Mutating a nanobody against a Bernardetia T9SS sorting domain

The target was the T9SS type A sorting domain-containing protein from Bernardetia sp., possibly just one domain of it.

Target sequence: LLVYPNPIQDVVKVKSKDKILAIDILNVQGQVVSSVQNSNTIKLNNVAKGMYLLKVTTDKGIQTKRIVKE

Starting nanobody, numbered sequentially along the chain: QVQLVESGGGSVQAGGSLRLSCAASGYTEGILLRAWFRQAPGKGDERVAVIFTEDGVTNYADSVKGRFTISQDNAKNTVYLQMNSLKPEDTALYYCASISLDPRGRFATNWGQGTQVTVSS

The two are predicted to dock like this:
């Protein structure tokens, strides 16, 4: 699972060998602040700067990463 | 699925130190991050400190930087908040939280009940 650019400004792209079903961005309180379905790209331009969890749901499972929005 | 129990609160004079503990039990393998929050009288909740399980990266509120340290002991499934140079404005109910991912991929946020910290001048 590749997540770029890092740090992130406006847009996050995800590369996976598996089919991407969803991308969710969570804040440190566990609230979803952005979500997309059936896409390898998610916009963060309306998300405050800080640290977040990225959740990538694929047809083979779920992976998570810590990301930084700048 | 995850239970959190805080301890270590109490009363201390300004300039003193306390160490809070937060023990986790249950399905701890799925924990992605641990955090400390506090609620002072008449104020909303403030996120004090976060530690990410995967890489150990920490983050602190500006109000506590340089004075508070979050740490973890994986063998005990416990996180700590070392609080130094305490000020009366640090008086609050301190509670811990976790974000976890269960085996089915569902996120869960778990909260402890809190431990009171009182700092007198």
């Amino acid at each position: 699972l590749l997540v770029y650019p890092n740090p992130i400004q406006d847009v996050v792209k995800v590369k996976s060998k598996d089919k991407i079903l969803a991308i969710d961005i969570l804040n440190v309180q566990g609230q979803v602040v952005s979500s997309v379905q059936n896409s390898n790209t998610i916009k963060l331009n309306n998300v405050a700067k800080g640290m977040y969890l990225l959740k990538v749901t694929t047809d083979k499972g779920i992976q998570t990463k810590r990301i930084v929005k700048e | 699925q995850v239970q959190l129990v805080e301890s270590g609160g109490g009363s201390v004079q300004a300039g003193g130190s306390l160490r809070l503990s937060c023990a986790a039990s249950g399905y701890t393998e799925g924990i992605l991050l641990r955090a400390w929050f506090r609620q002072a009288p008449g104020k909303g909740d403030e996120r004090v400190a976060v530690i990410f399980t995967e890489d150990g990266v920490t983050n602190y509120a500006d109000s506590v930087k340089g004075r508070f340290t979050i740490s973890q002991d994986n063998a005990k499934n416990t996180v700590y908040l070392q609080m130094n140079s305490l000020k009366p404005e640090d008086t609050a109910l301190y509670y811990c939280a976790s974000i976890s991912l269960d085996p089915r991929g569902r996120f869960a946020t778990n909260w402890g009940q809190g431990t009171q910290v009182t700092v007198s001048s």

None of these binders was made or assayed, and every structure and binding effect is a prediction.

With p.Val50Ala installed, the nanobody was predicted to be an inferior binder. Val50, in CDR2, had rested against Val28 in a target loop, and the alanine variant could not be docked reliably. A lone methyl group was probably too short to maintain that hydrophobic contact.

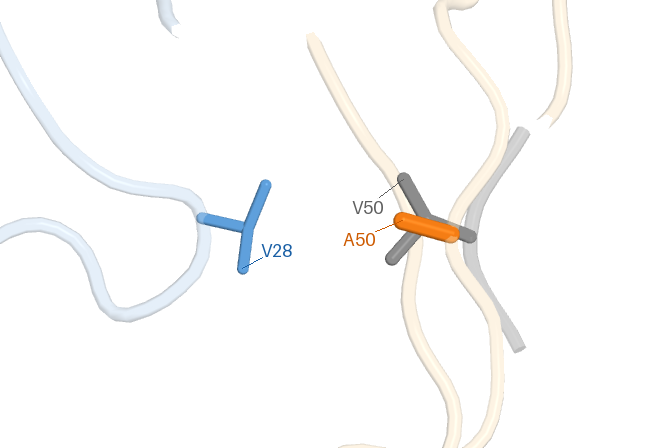
The p.Val50Ala site beside target Val28, with the old side chain gray, the new one orange and target residues blue. Dashes in these pictures mark polar contacts in a single prediction; the text counts only contacts that most of the models share.

Under p.Ile99Trp, modelled binding was far worse. Ile99, in CDR3, had lain along the target loop of Val28, Gln29 and Gly30. No convincing complex emerged with tryptophan, suggesting that there was no room for an indole so close to the loop.

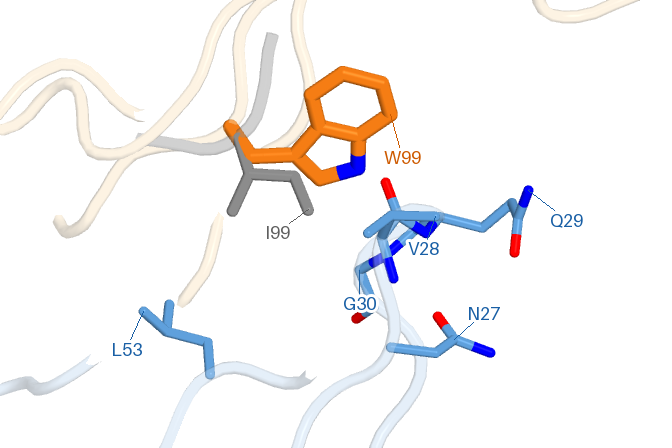
The p.Ile99Trp site with target Asn27 to Gly30 and Leu53.

Where p.Leu32Phe was made, predicted affinity fell steeply. Leu32, in CDR1, had touched Leu53 and Thr64 on the target's strands. Phenylalanine left the binding mode uncertain, perhaps because a rigid ring could not settle where leucine had.

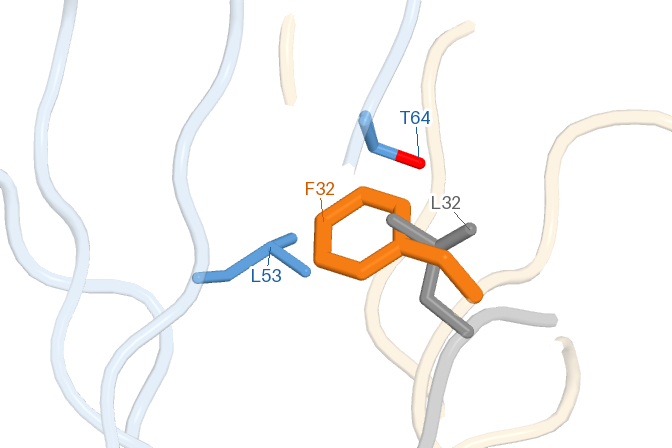
The p.Leu32Phe site with target Leu53 and Thr64.

Introduced into the baseline, still the starting design, p.Leu32Lys produced essentially no net change in computed binding. Lysine kept the contact with target Leu53, presumably through its flexible methylene chain, but lost Thr64, while binder Asn59 picked up target Met51. The mutation was not retained.

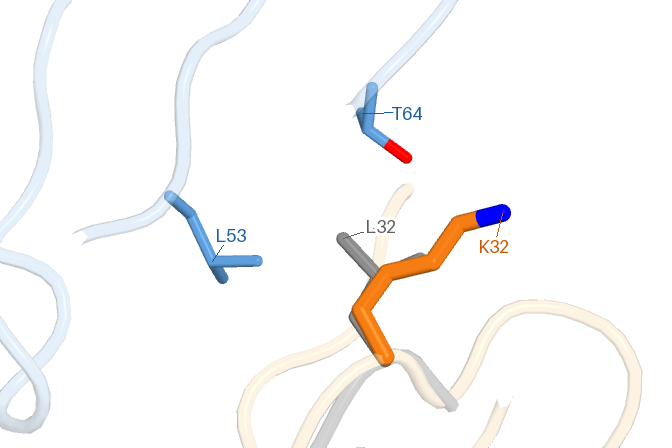
The p.Leu32Lys site with target Leu53 and Thr64.

I'd call p.Leu101Trp a loser for predicted binding. Leu101, in CDR3, had only grazed target Ile62 and Thr64, yet tryptophan left the complex poorly defined. So light a contact explained little, though the larger ring may have crowded the interface or disturbed CDR3.

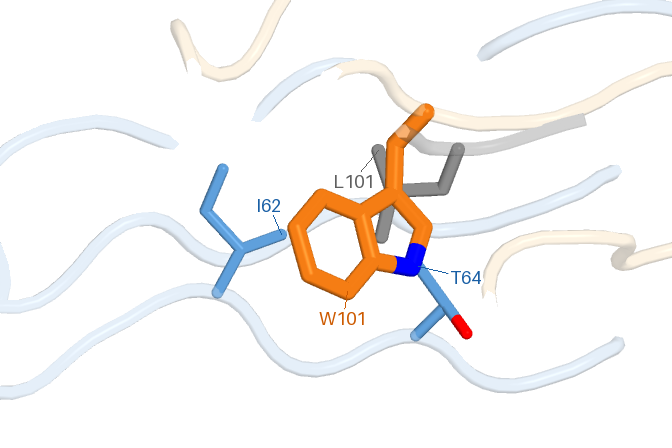
The p.Leu101Trp site with target Ile62 and Thr64.

The p.Val50Leu change seemed to help modelled binding, and it became the baseline. Leucine still met target Val28. Around it, target Met51 exchanged binder Val57 for Asn59, and framework Arg47 lost its contact with Val28. The longer side chain may have seated this part of the interface a little more favorably.

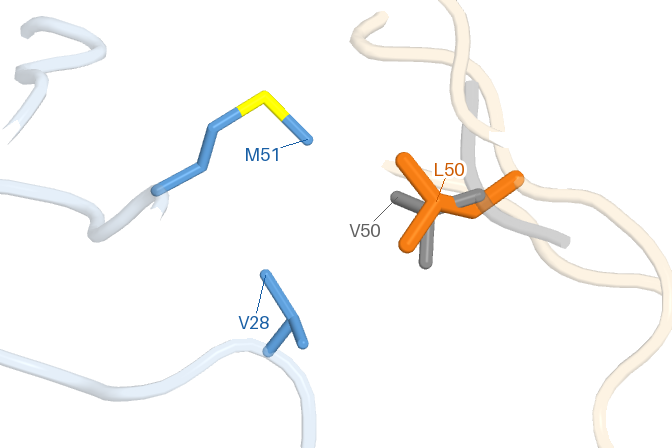
The p.Val50Leu site with target Val28 and Met51.

With p.Ile99Pro installed, the design came out as a weaker binder in the prediction. Isoleucine had spanned target Val28, Gln29 and Gly30, whereas proline merely brushed Val28. Binder Phe107 also gave up target Lys55 for Gly30. Proline probably covered too little of the loop, and it may have constrained the CDR3 backbone.

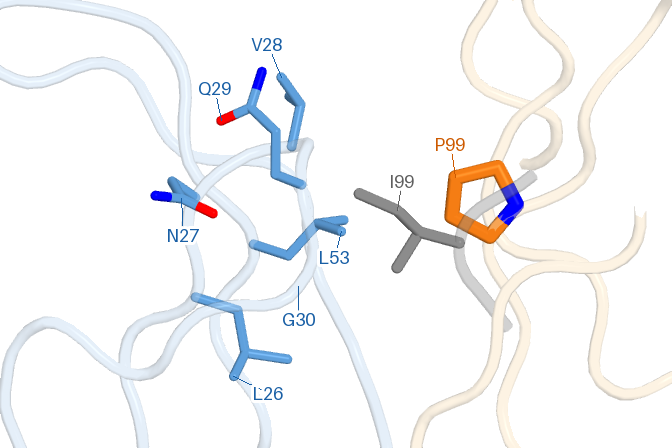
The p.Ile99Pro site with target Leu26 to Gly30 and Leu53.

Under p.Leu50Ile + p.Leu101Ile + p.Gly105Arg + p.Phe107Leu, predicted binding was much poorer, with no dependable docking. In the baseline, Leu50 had met target Val28, Leu101 had skimmed the strands, Gly105 had made a backbone hydrogen bond to target Lys55, and Phe107 had leaned on Leu26 and Lys55. An arginine near that lysine could have been repelled, but no single mutation could be blamed.

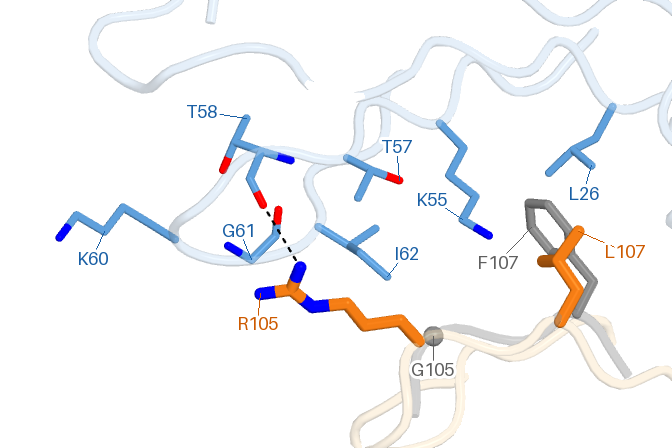
The p.Phe107Leu and p.Gly105Arg sites with target residues including Leu26, Lys55 and Ile62.

Where p.Phe52Thr was made, computed affinity dropped sharply. The ring of Phe52, in CDR2, had covered target Met51, Leu53 and Arg66, a good match for nonpolar side chains next to a guanidinium group. Small, polar threonine presumably could not replace that surface, and no stable placement was found.

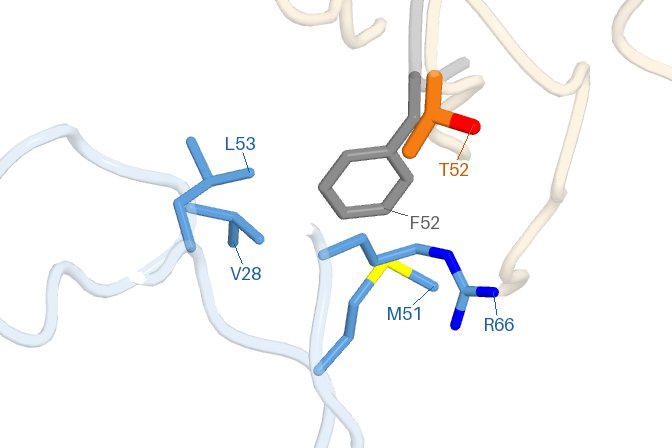
The p.Phe52Thr site with target Val28, Met51, Leu53 and Arg66.

Introduced into the baseline, p.Asp55Trp produced a large loss in predicted binding. Asp55, in CDR2, had sat against target Arg66 and formed a salt bridge with it. Tryptophan gave no trustworthy complex. It removed the charge and added bulk at once, and either could have mattered.

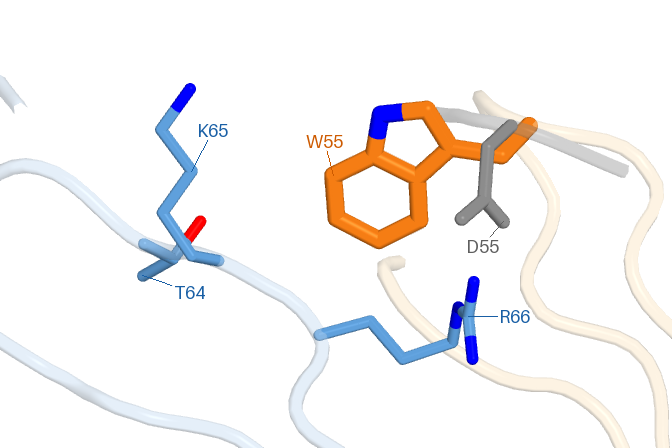
The p.Asp55Trp site with target Thr64, Lys65 and Arg66.

I'd count p.Leu33Ser as a setback for modelled binding. Leu33, in CDR1, had pressed against target Val28, but serine made only a glancing contact with Leu53, and binder Ile99 lost target Gln29. A short polar side chain apparently left this hydrophobic patch underfilled.

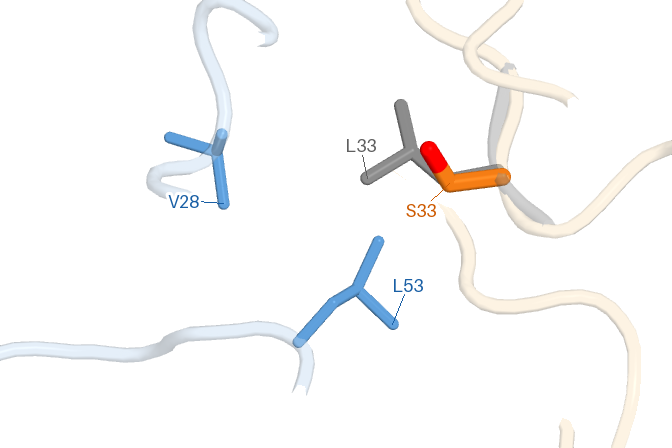
The p.Leu33Ser site with target Val28 and Leu53.

The p.Phe107Trp change seemed to do next to nothing for predicted binding. Tryptophan kept phenylalanine's contacts with target Leu26 and Lys55 and added Leu53. Binder Ile99 traded target Gln29 for Leu26, and binder Leu101 settled against Lys55. The extra contact brought no clear benefit, and the baseline stood.

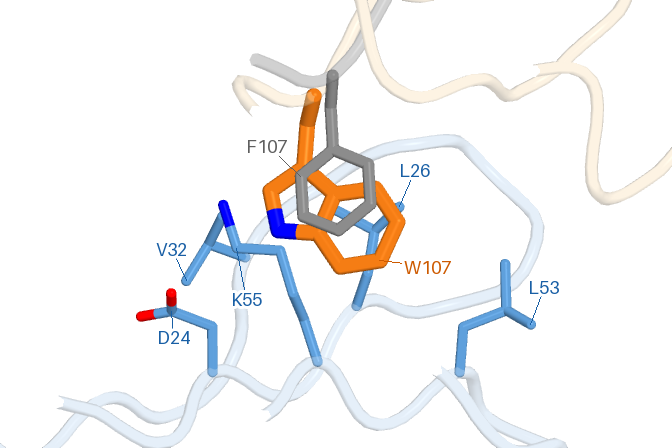
The p.Phe107Trp site with target residues including Leu26, Leu53 and Lys55.

With p.Leu33Arg installed, the nanobody was expected to be a far inferior binder. Leucine's contact with target Val28 gave way to an unresolved binding mode. Burying a long, charged side chain there was probably costly, which agreed with serine in pointing to a need for a nonpolar residue.

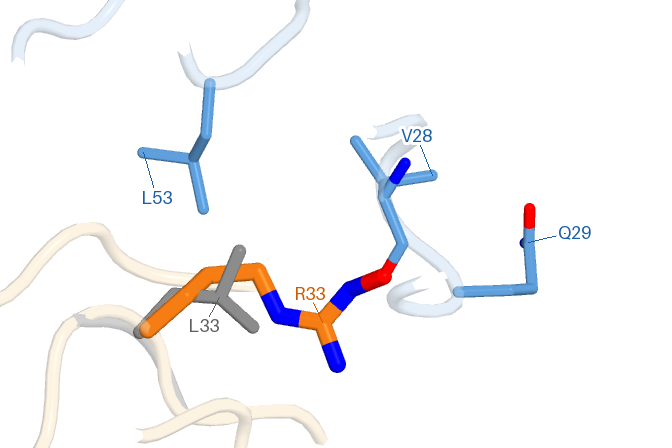
The p.Leu33Arg site with target Val28, Gln29 and Leu53.

Under p.Gly30Ser + p.Arg34Met + p.Leu50Val + p.Pro103Ile, computed binding was worse. Binder positions 30, 34 and 103 made no persistent target contact before or after. Val50 still met target Val28, and binder Val57 regained target Met51. Undoing the earlier leucine gain may have contributed, but indirect effects of the other mutations could not be excluded.

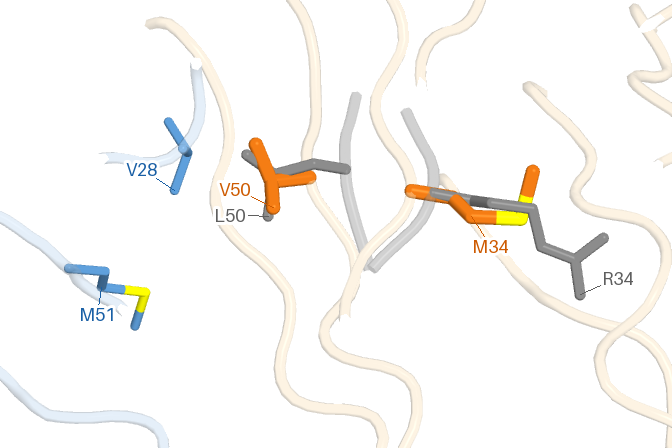
The p.Leu50Val and p.Arg34Met sites with target Val28 and Met51.

Where p.Leu32Arg + p.Leu33Tyr + p.Gly105Ser + p.Phe107Met was introduced, predicted affinity plunged and the docking became unreliable. The replaced residues had engaged target Leu53 and Thr64 from position 32, Val28 from 33, Lys55 from 105, and Leu26 and Lys55 from 107. Position 33 had already proved sensitive, but the causes could not be separated.

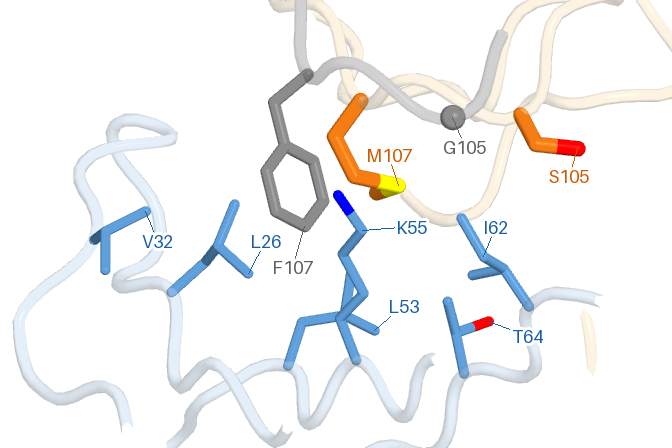
The p.Phe107Met and p.Gly105Ser sites with target residues including Leu26, Leu53 and Lys55.

Introduced into the baseline, p.Phe107Val produced a gain in modelled binding and was carried forward alongside Leu50. Valine kept target Leu26 and touched Gly30 instead of Lys55. Binder Leu101 moved against Lys55, while Ile99 lost target Val28. The compact side chain may have let CDR3 sit differently, though tryptophan's neutrality argued against simple crowding.

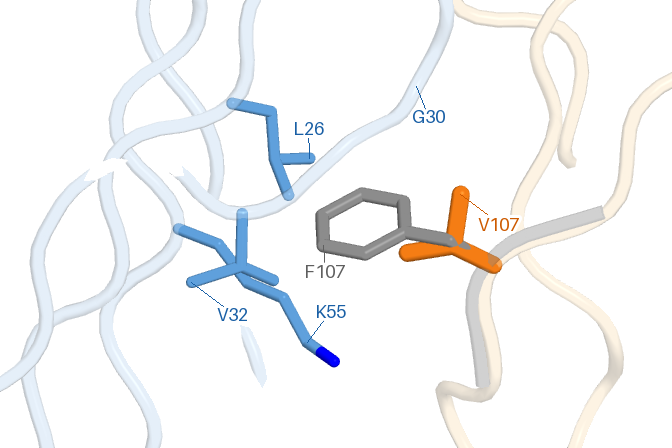
The p.Phe107Val site with target Leu26, Gly30, Val32 and Lys55.

I'd call the reversion p.Leu50Val a heavy loser for predicted binding in this background. Valine touched target Val28 just as leucine had, and binder Leu33, Ile99 and Leu101 even gained target Leu53, Val28 and Ile62, respectively. The contacts did not account for the drop.

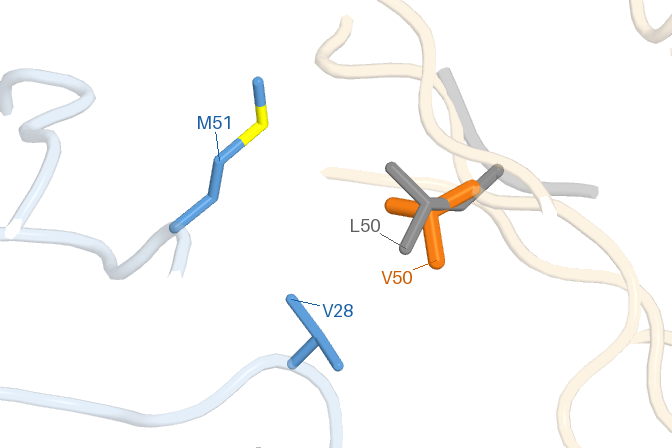
The p.Leu50Val site with target Val28 and Met51.

The p.Leu32Lys + p.Leu50Val + p.Thr53Ile + p.Ile99Val combination seemed to help computed binding, and it became the baseline. Lys32 held target Leu53 but not Thr64, Val50 stayed on Val28, and Val99 kept Gln29 and Gly30. Binder position 53, in CDR2, made no lasting contact as either residue. Binder Leu33 gained target Leu53, and framework Phe37 and Arg47 engaged Gln29 and Val28, respectively. Individually, Lys32 had been neutral in the starting design and Val50 had just been damaging, so the benefit appeared to depend on context and could not be assigned to one mutation.

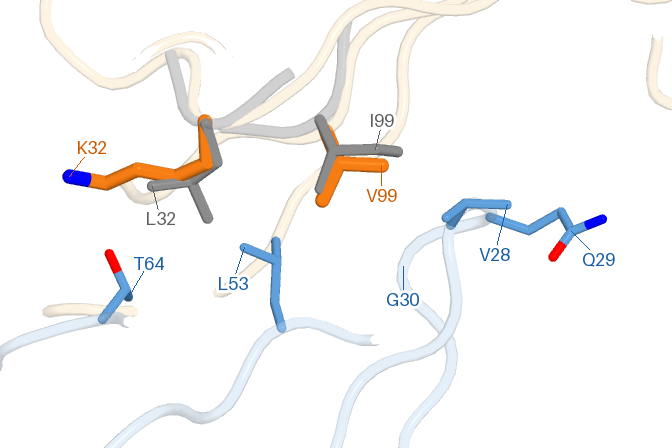
The p.Ile99Val and p.Leu32Lys sites with target Val28, Gln29, Gly30, Leu53 and Thr64.

With p.Lys32Arg + p.Leu33Lys + p.Phe52Gly + p.Val99Ile installed, the design was predicted to be a much weaker binder, with no credible complex. Lys32, Leu33 and Phe52 had all converged on target Leu53, and Val99 had lain against Gln29 and Gly30. A charge at 33 and loss of the ring at 52 both echoed earlier losses, although neither was isolated here.

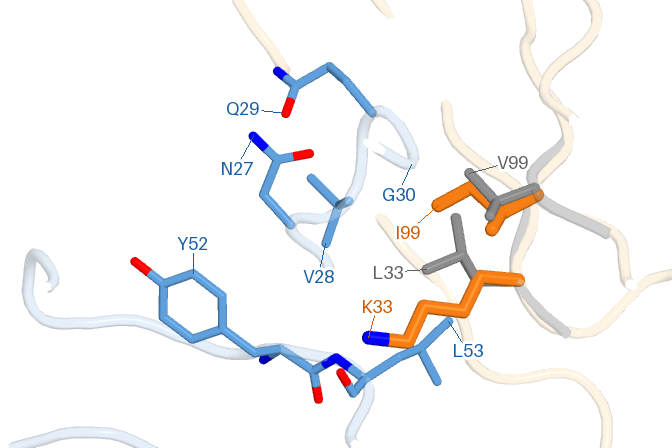
The p.Val99Ile and p.Leu33Lys sites, laid onto the earlier design's pose, with target residues including Val28, Gln29, Gly30 and Leu53.

The best design overall carried p.Leu32Lys + p.Thr53Ile + p.Ile99Val + p.Phe107Val, with position 50 back at its original valine. It was predicted to bind far better than the start, through a confidently modelled interface.

Final nanobody: QVQLVESGGGSVQAGGSLRLSCAASGYTEGIKLRAWFRQAPGKGDERVAVIFIEDGVTNYADSVKGRFTISQDNAKNTVYLQMNSLKPEDTALYYCASVSLDPRGRVATNWGQGTQVTVSS

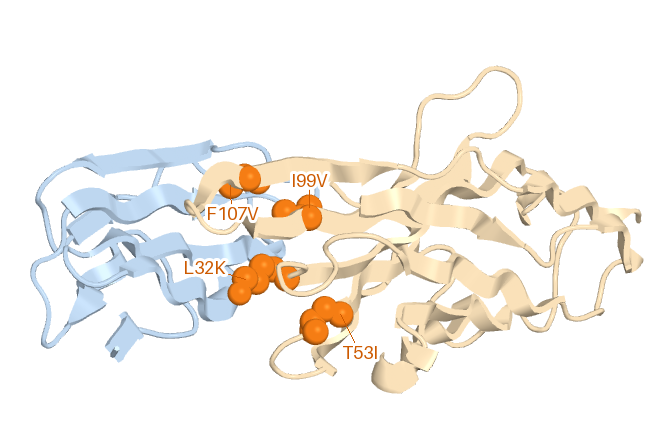
The whole final complex, with the target pale blue, the binder pale orange and side chains that differ from the start as orange spheres.

The predictions favored close hydrophobic cover of the target's Val28 to Gly30 loop and of Leu26, Met51 and Leu53 on its strands. On the binder, that meant leucine at 33, an aromatic ring at 52, and isoleucine or valine at 99. Position 50 suited leucine or valine depending on the other mutations, 32 accepted leucine or lysine, and 107 did best with valine. Polar contacts completed the final model: binder Asp55 paired with target Arg66, the Gly105 backbone bonded to target Lys55, and binder Thr109 bonded to the backbone of target Gln29.

The predictions disfavored large rings at binder positions 32, 55, 99 and 101, serine or arginine at 33, alanine at 50, threonine at 52 and proline at 99. Additional contacts did not by themselves signal better predicted binding.